Side-chain swaps in a minibinder against a Flavobacterium DUF4968 protein

The target was a DUF4968 domain-containing protein from Flavobacterium, and the starting design was an 83-residue minibinder. The structures and binding effects described here were all computed, and none was measured.

Target sequence, possibly a single domain: MKKNYVLLLTMLLLSITMYSQDIDFKKGKVLADKKSVFDFDKRKMGSELSLFKLDTKTELIYIEINNNNTISYLDDDFVKIVFPKNEVTIESTLLIDKNFKEIIQLLFMNNVVDYNGTINQENLFLFKQRQNNRKI

Starting design: DPDAGIPPITEEEFEAAFAEFAAEQGLEPDDDLDELATNLRVALRKFIRKNRNSPRYQKRMRSPNHKEIKKQLIKSLAAALIQ

Here is the predicted structure of the unmutated complex.
């Protein structure tokens, strides 16, 4: 009896700690768990994304899927993420298999951004240390 | 070298094939189409990574009709994404 209760409690606790935000693009807005967080603009046939402070044209985050004009040469592909106001640029080969929703989700999961669209400078710095791995 | 003698899939080839697919499907240029394009880039990259060492893939991509093969690959992946 006590083993079954402990197992159920353990499974419940594990389910709580595996939270991942639901990211969606609707009517010019980025939604996180159905809350509008950013304005967005997608460009260059889905290879560039700008995220703006809600209801403004102030760019907060820029994301580029960079393949150096060749899609089939996988070794030179990277994702570039720019935070203009924070003066941070990240170039990552670890994110190249992620779409924009998955990249934004990762920013929320690492507490780089919150539901108010605020960028946390300390968490951004830590995120950069983990992700910024493109040489040259 | 798995890529030896294989002409690359260029960004221009991707964009042309996707634009042709969108026209064939009657898809309007909007945020949903741009999202499909992003997802297709990811799907194509994953497909190439999975198949680049396959002798069948290499033979097809080295053939004289590789441009048509690339176009049909891109369109097939796009069709699978919109199912």
């Amino acid at each position: 009896m006590k083993k079954n209760y402990v197992l159920l409690l353990t499974m419940l606790l594990l389910s709580i700690t595996m939270y991942s935000q639901d990211i969606d693009f609707k009517k010019g807005k980025v939604l996180a768990d159905k809350k509008s967080v950013f304005d967005f603009d997608k460009r260059k046939m889905g290879s560039e994304l700008s995220l703006f402070k809600l209801d403004t044209k102030t760019e907060l985050i820029y994301i580029e899927i960079n393949n150096n004009n060749t899609i089939s040469y996988l070794d030179d592909d990277f994702v570039k993420i720019v935070f203009p106001k924070n003066e941070v640029t990240i170039e990552s080969t670890l994110l190249i298999d992620k779409n924009f929703k998955e990249i934004i989700q990762l920013l929320f999961m690492n507490n780089v951004v919150d539901y108010n669209g605020t960028i946390n400078q300390e968490n951004l710095f830590l995120f950069k240390q983990r992700q910024n791995n493109r040489k040259i | 070298d798995p890529d030896a003698g294989i002409p690359p899939i260029t960004e221009e080839e991707f964009e042309a094939a996707f634009a042709e697919f969108a026209a064939e499907q009657g898809l309007e240029p909007d945020d949903d189409l741009d999202e499909l394009a992003t997802n297709l880039r990811v799907a194509l990259r994953k497909f190439i990574r999975k198949n680049r060492n396959s002798p069948r893939y290499q033979k097809r991509m080295r053939s004289p009709n590789h441009k048509e093969i690339k176009k049909q690959l891109i369109k097939s992946l796009a069709a699978a994404l919109i199912q």

The binder lay with its second helix across the target. There its Thr38 and Arg41 hydrogen-bonded to the backbone of the target's Lys44–Gly46 loop, while its Arg45, Arg49 and Arg52 paired with target aspartates. The binder's opening loop and first helix met the target's Asn67–Tyr73 loop and Met45. Each new design was compared with the baseline, the best design up to that point.

Design 1. The binder took leucine in place of Ile9 and arginine in place of Lys46. Of the two, baseline and variant, the better predicted binder was the baseline. Leu9 kept the backbone hydrogen bonds to the target's Ile71 and Ser72, though its side chain shifted from Ser72 to Ile71. Arg46 stayed against the target's Asp97, adding a hydrogen bond to its backbone and a salt bridge to Glu102. These added contacts leave the setback unexplained.

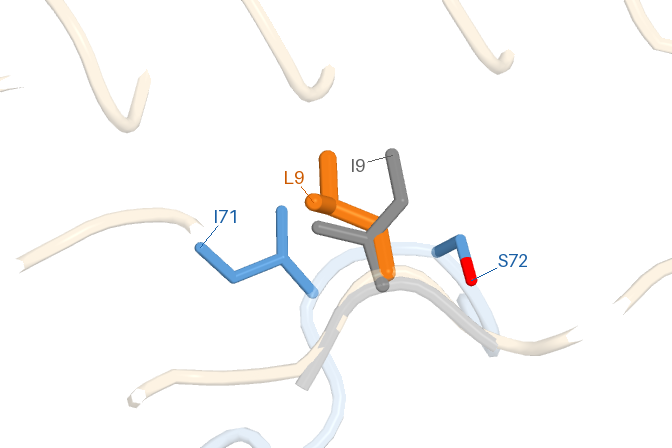
Leucine in place of Ile9 beside target Ile71 and Ser72, with the old side chain gray, the new one orange and the target's residues blue. Each close-up shows one of several predicted models, with close polar atoms joined by dashes; a bond that most other predictions lack is treated as absent in the text.

Design 2. With tyrosine in place of both Ile9 and Thr38, the binder would be expected to come out far behind the baseline. The complex could not be modelled reliably. Thr38 had sat among the target's Gly46, Asn99 and Phe100, bonded to the Gly46 backbone. An aromatic ring may not fit there, although the swap at position 9 could also have contributed.

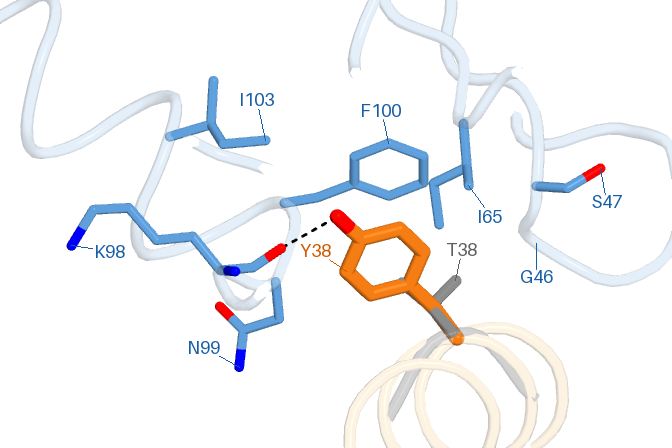
Tyrosine in place of Thr38, with target Gly46, Asn99 and Phe100.

Design 3. A variant with lysine in place of Thr38 and glutamine in place of Arg45 performed far worse than the baseline in prediction. Its position on the target was uncertain. Lysine is much longer than threonine and lacks its hydroxyl, while neutral glutamine cannot reproduce Arg45's salt bridge to the target's Asp77. The two effects could not be separated.

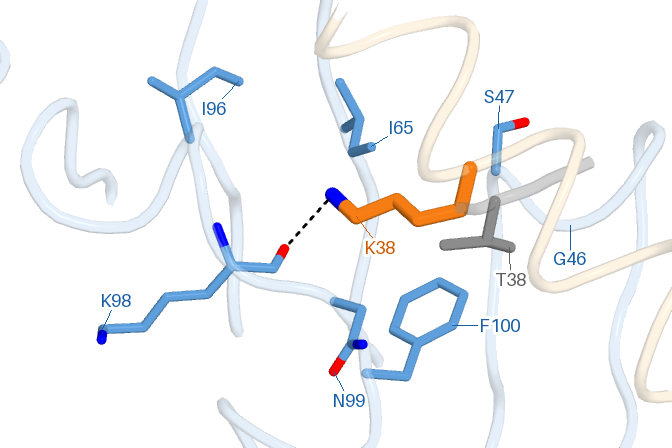
Lysine in place of Thr38, with target Gly46, Asn99 and Phe100.

Design 4. Here leucine in place of Asp34 raised predicted binding. The aspartate had rested against the target's Lys42 without a salt bridge. Leucine kept that contact and also reached the target's Met45, while the binder's Arg45 gained a salt bridge to Asp97. A hydrocarbon side chain probably suits the methionine and the nonpolar stem of the lysine better than a carboxylate does. This design became the baseline.

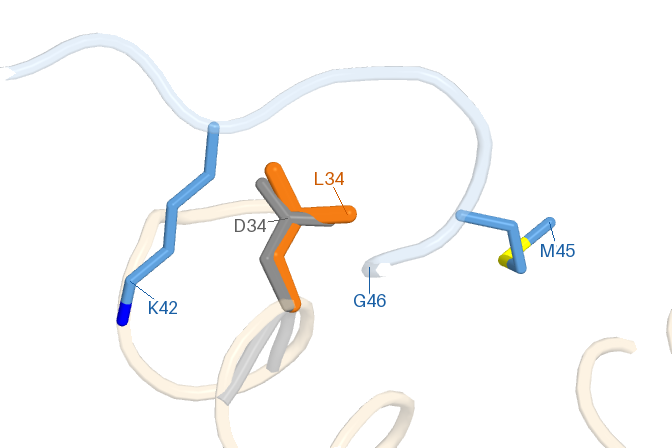
Leucine in place of Asp34, with target Lys42, Met45 and Gly46.

Design 5. The binder with phenylalanine in place of Asp3 and valine in place of Arg41 was predicted to underperform the baseline by a wide margin. No dependable binding arrangement emerged. Asp3 had touched the target's Tyr73, and Arg41 had lain against Ser47 while hydrogen-bonding to the Met45 backbone. Valine has neither the reach nor the donor groups for that bond, a plausible but unisolated cause.

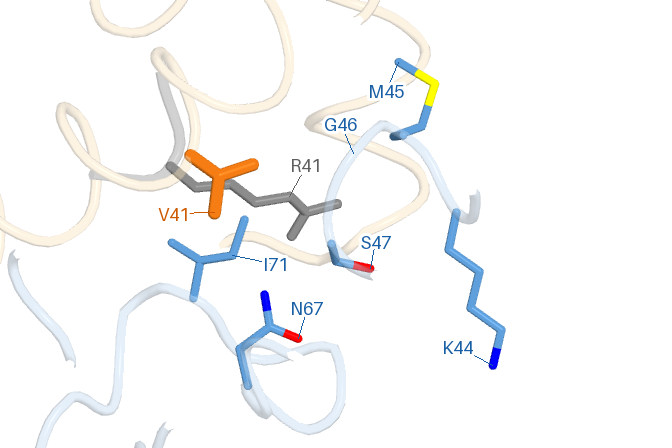
Valine in place of Arg41, with target Lys44, Met45 and Ser47.

Design 6. Threonine in place of Ile9, together with glutamate in place of Asp31, seemed to hurt predicted binding badly. Thr9 preserved the backbone bonds to the target's Ile71 and Ser72, but leaned on Ile71 instead of Ser72. Glu31 still touched the target's Phe40, although the hydrogen bond from its backbone to Lys42 was gone. Such modest changes do not readily explain so large a drop.

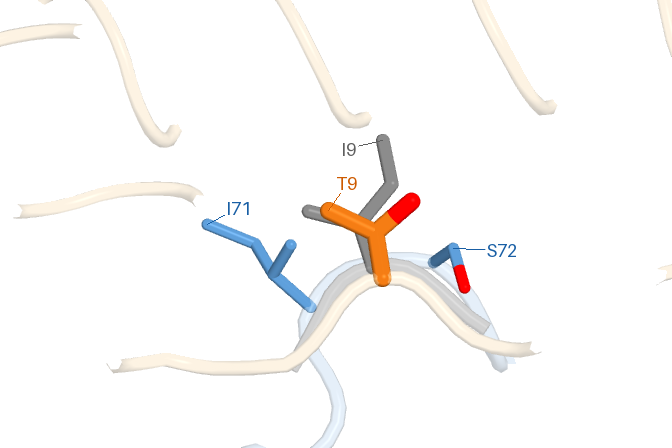
Threonine in place of Ile9, with target Ile71 and Ser72.

Design 7. Between the baseline and a variant with leucine in place of Phe18, the prediction favored the baseline. Both side chains touched the target's Met45, and elsewhere the binder's Asp3 lost contact with Tyr73. Methionine often sits well against aromatic rings, so the broad face of phenylalanine may have covered it better than leucine could.

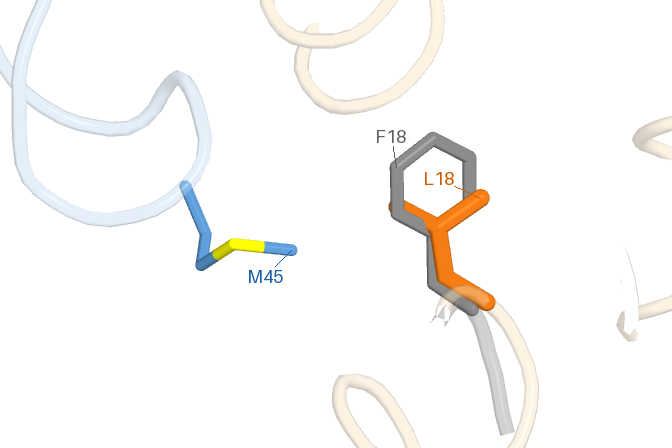
Leucine in place of Phe18, with target Met45.

Design 8. If tested, a binder with valine in place of Ile9 and glutamine in place of Thr38 should fall well behind the baseline. The modelling could not place it with confidence. Valine only trims the isoleucine that lay against the target's Ser72. Glutamine remains polar but extends beyond threonine, which again suggested limited room beside the target's Gly46.

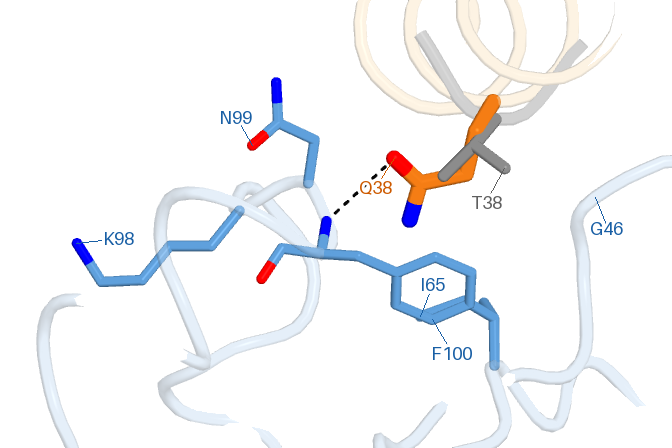
Glutamine in place of Thr38, with target Gly46, Asn99 and Phe100.

Design 9. With glycine in place of Asp31 and arginine in place of Thr38, the modelled binder fared much worse than the baseline. Its bound geometry was unresolved. Glycine removes the side chain that met the target's Phe40 and tends to loosen a helix. Arginine brings bulk and charge to the apparently narrow site by the target's Gly46 and Phe100. Either could have mattered.

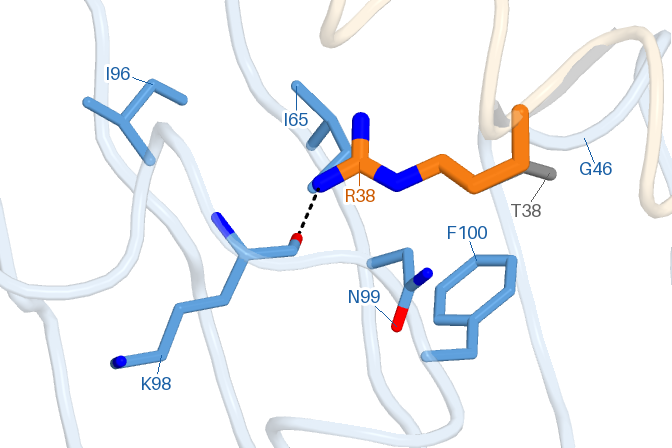
Arginine in place of Thr38, with target Gly46, Asn99 and Phe100.

Design 10. Histidine in place of Arg45, combined with tyrosine in place of Phe47, increased predicted binding. His45 stayed against the target's Leu74 and Ile96, but gave up arginine's salt bridges to Asp77 and Asp97 and its hydrogen bond to the Leu74 backbone. Position 47 had no lasting target contact before or after. A compact ring may suit those hydrophobic neighbors, or tyrosine may have acted through the binder's fold. Both swaps entered the baseline.

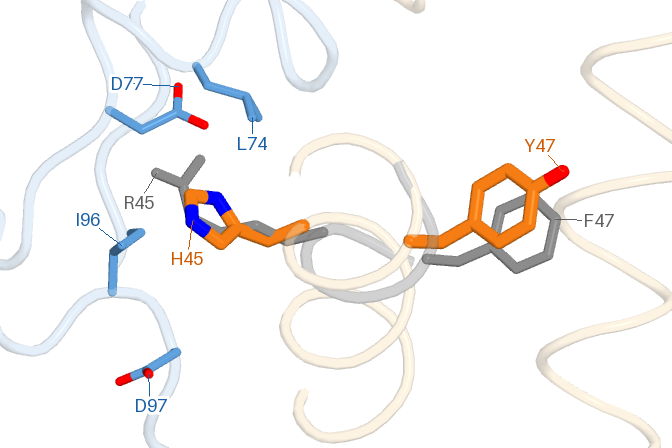
Histidine in place of Arg45 and tyrosine in place of Phe47, with target Leu74, Asp77, Ile96 and Asp97.

Design 11. The binder with serine in place of Thr38 and aspartate in place of Ser54 fell far short of the baseline in prediction. Ser38 kept the hydrogen bond to the target's Gly46 and the contact with Phe100, but no longer touched Asn99. Neither residue at position 54 engaged the target steadily. Threonine's methyl group may fill space that serine leaves empty, though an indirect effect of Asp54 remained possible.

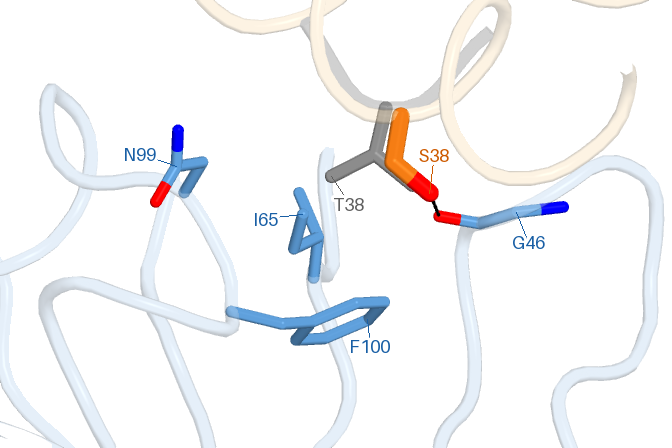
Serine in place of Thr38, with target Gly46, Asn99 and Phe100.

Design 12. Glycine in place of Glu11 and lysine in place of Leu34 together appeared to weaken computed binding sharply. Gly11 retained a backbone bond to the target's Asn69, but lost the side-chain contact there and the hydrogen bond to Asn67. Lys34 bonded to the backbone of the target's Lys42 and no longer reached Met45. Losing that hydrophobic contact plausibly contributed, as Design 4 would suggest.

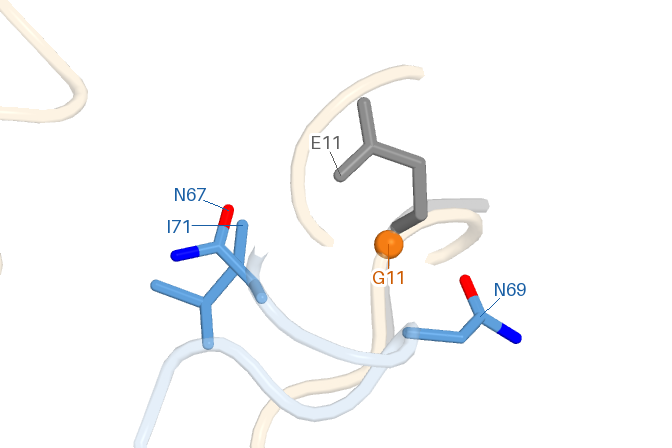
Glycine in place of Glu11, with target Asn67, Asn69 and Ile71.

Design 13. The next variant carried tyrosine in place of Ile9 and leucine in place of Arg41, and the baseline was by far the better predicted binder. No trustworthy complex was obtained. Like valine, leucine cannot supply Arg41's hydrogen bonds to the backbone of the target's Lys44 and Met45. However, Tyr9 had also featured in Design 2, so both swaps remained suspect.

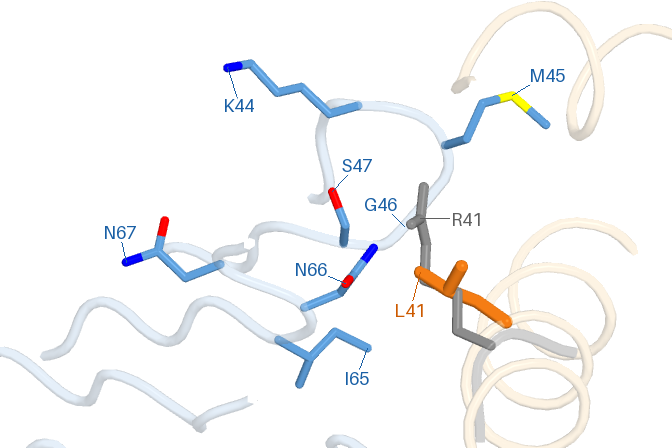
Leucine in place of Arg41, with target Lys44, Met45 and Ser47.

Design 14. With leucine in place of Ala19 and alanine in place of Lys70, the binder should come out ahead of the baseline, according to the prediction. Ala19 had made no steady target contact, whereas Leu19 reached the target's Met45, joining the binder's Phe18 and Leu34 around it. Position 70 stayed off the interface. Fuller burial of the methionine is the likelier explanation, although neither swap was tried alone. Both were carried forward.

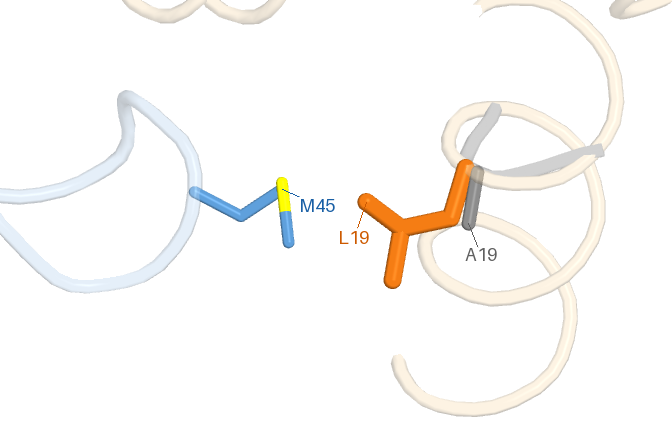
Leucine in place of Ala19, with target Met45.

Design 15. A variant with lysine in place of Phe18 and aspartate in place of Glu35 did far worse than the baseline in the computation. How it would sit was unclear. Lysine replaced a ring beside the target's Met45 with a charged chain. Aspartate kept Glu35's charge, but may have been too short for its salt bridges to the target's Lys42 and Lys101.

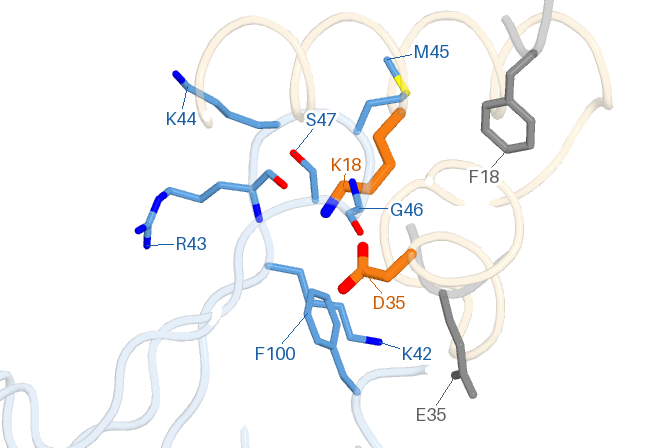
Aspartate in place of Glu35 and lysine in place of Phe18, laid onto the earlier design's pose, with target Lys42, Met45 and Phe100.

Design 16. Here alanine in place of Lys50 kept predicted binding about steady. Although it belonged to the helix that crossed the target, neither side chain made a persistent contact, so there was probably little to gain or lose. The baseline kept its lysine.

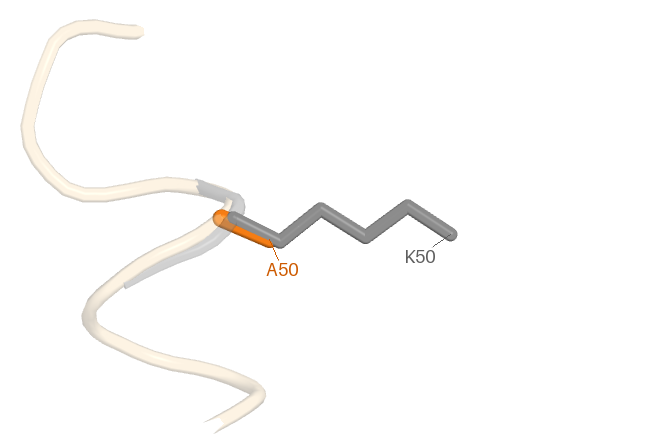
Alanine in place of Lys50, with no target residue close enough to be drawn.

Design 17. The binder with glutamine in place of Thr38 and glutamate in place of His45 was predicted to underperform the baseline severely. As with Gln38 earlier, its placement was unreliable. In this baseline His45 had hydrogen-bonded to the target's Asp77, which glutamate would tend to repel, perhaps compounding any crowding at position 38.

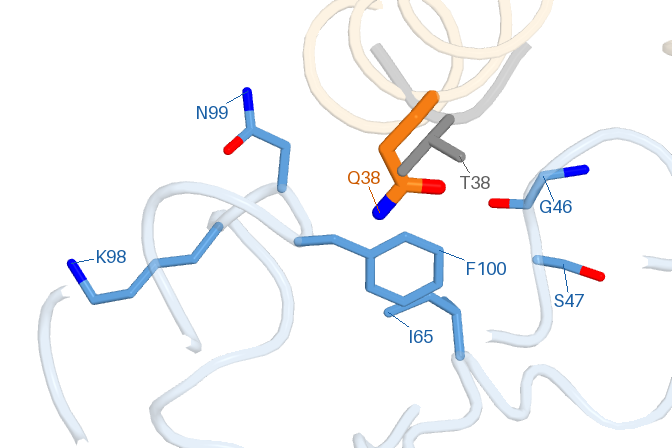
Glutamine in place of Thr38, with target Gly46, Asn99 and Phe100.

Design 18. Asparagine in place of Asp3 seemed neutral for predicted binding. Asn3 still touched the target's Tyr73 and removed a negative charge near Asp75, but the binder's His45 lost its hydrogen bond to Asp77. The changes may have offset each other, or both may have been minor. The swap was not kept.

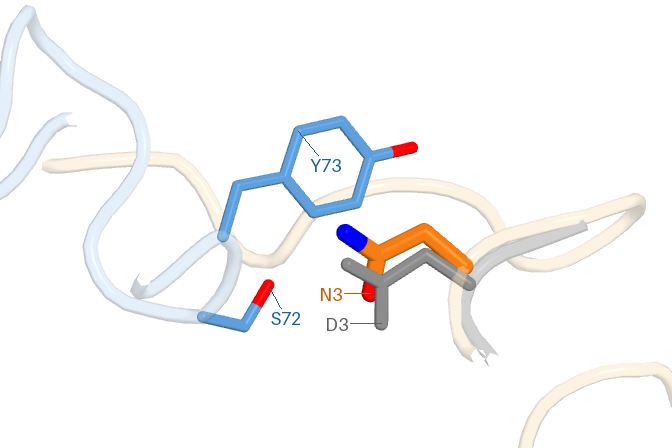
Asparagine in place of Asp3, with target Ser72 and Tyr73.

Design 19. Of the baseline and a variant with glutamate in place of Arg56, neither was clearly the better predicted binder. This position in the third helix had no stable target contact with either residue, which probably explains why reversing its charge mattered so little. The baseline stood.

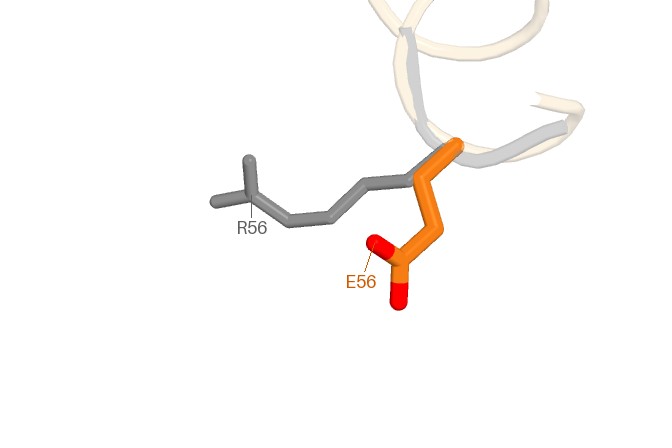
Glutamate in place of Arg56, with no target residue close enough to be drawn.

The best overall was Design 14, carrying Leu19, Leu34, His45, Tyr47 and Ala70. Its interface was modelled with confidence, and its predicted binding was far better than that of the starting design.

Final design: DPDAGIPPITEEEFEAAFLEFAAEQGLEPDDDLLELATNLRVALHKYIRKNRNSPRYQKRMRSPNHKEIAKQLIKSLAAALIQ

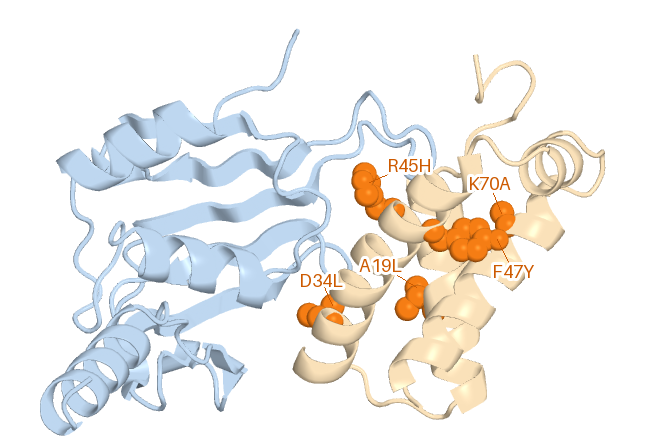
The whole final complex, with the target pale blue, the binder pale orange and side chains that differ from the start as orange spheres.

The predictions favored a hydrophobic surround for the target's Met45, made from the binder's Phe18, Leu19 and Leu34. Single swaps supported leucine over aspartate at position 34 and phenylalanine over leucine at 18. Beside the target's Gly46, Asn99 and Phe100, they favored threonine at binder position 38, small and able to bond to backbone. Every design that replaced it did far worse, though each carried a second swap.

With the same reservation, the predictions favored keeping the binder's Ile9 along the target's Ile71 and Ser72, Glu11 at Asn67, Asp31 at Phe40, the long acidic Glu35 between Lys42 and Lys101, and Arg41 as a donor to the loop backbone. Histidine at binder position 45, introduced with Tyr47, suited the site by the target's Leu74, Ile96 and Asp77. The binder's Arg49 and Arg52 paired with target Asp97 and Asp75, but were never varied.

On this evidence, the features to avoid were anything larger or smaller than threonine at binder position 38, aliphatic residues at 41, charged residues at 18 or 34, and probably an acid at 45. The single swaps at positions 3, 50 and 56 made little predicted difference.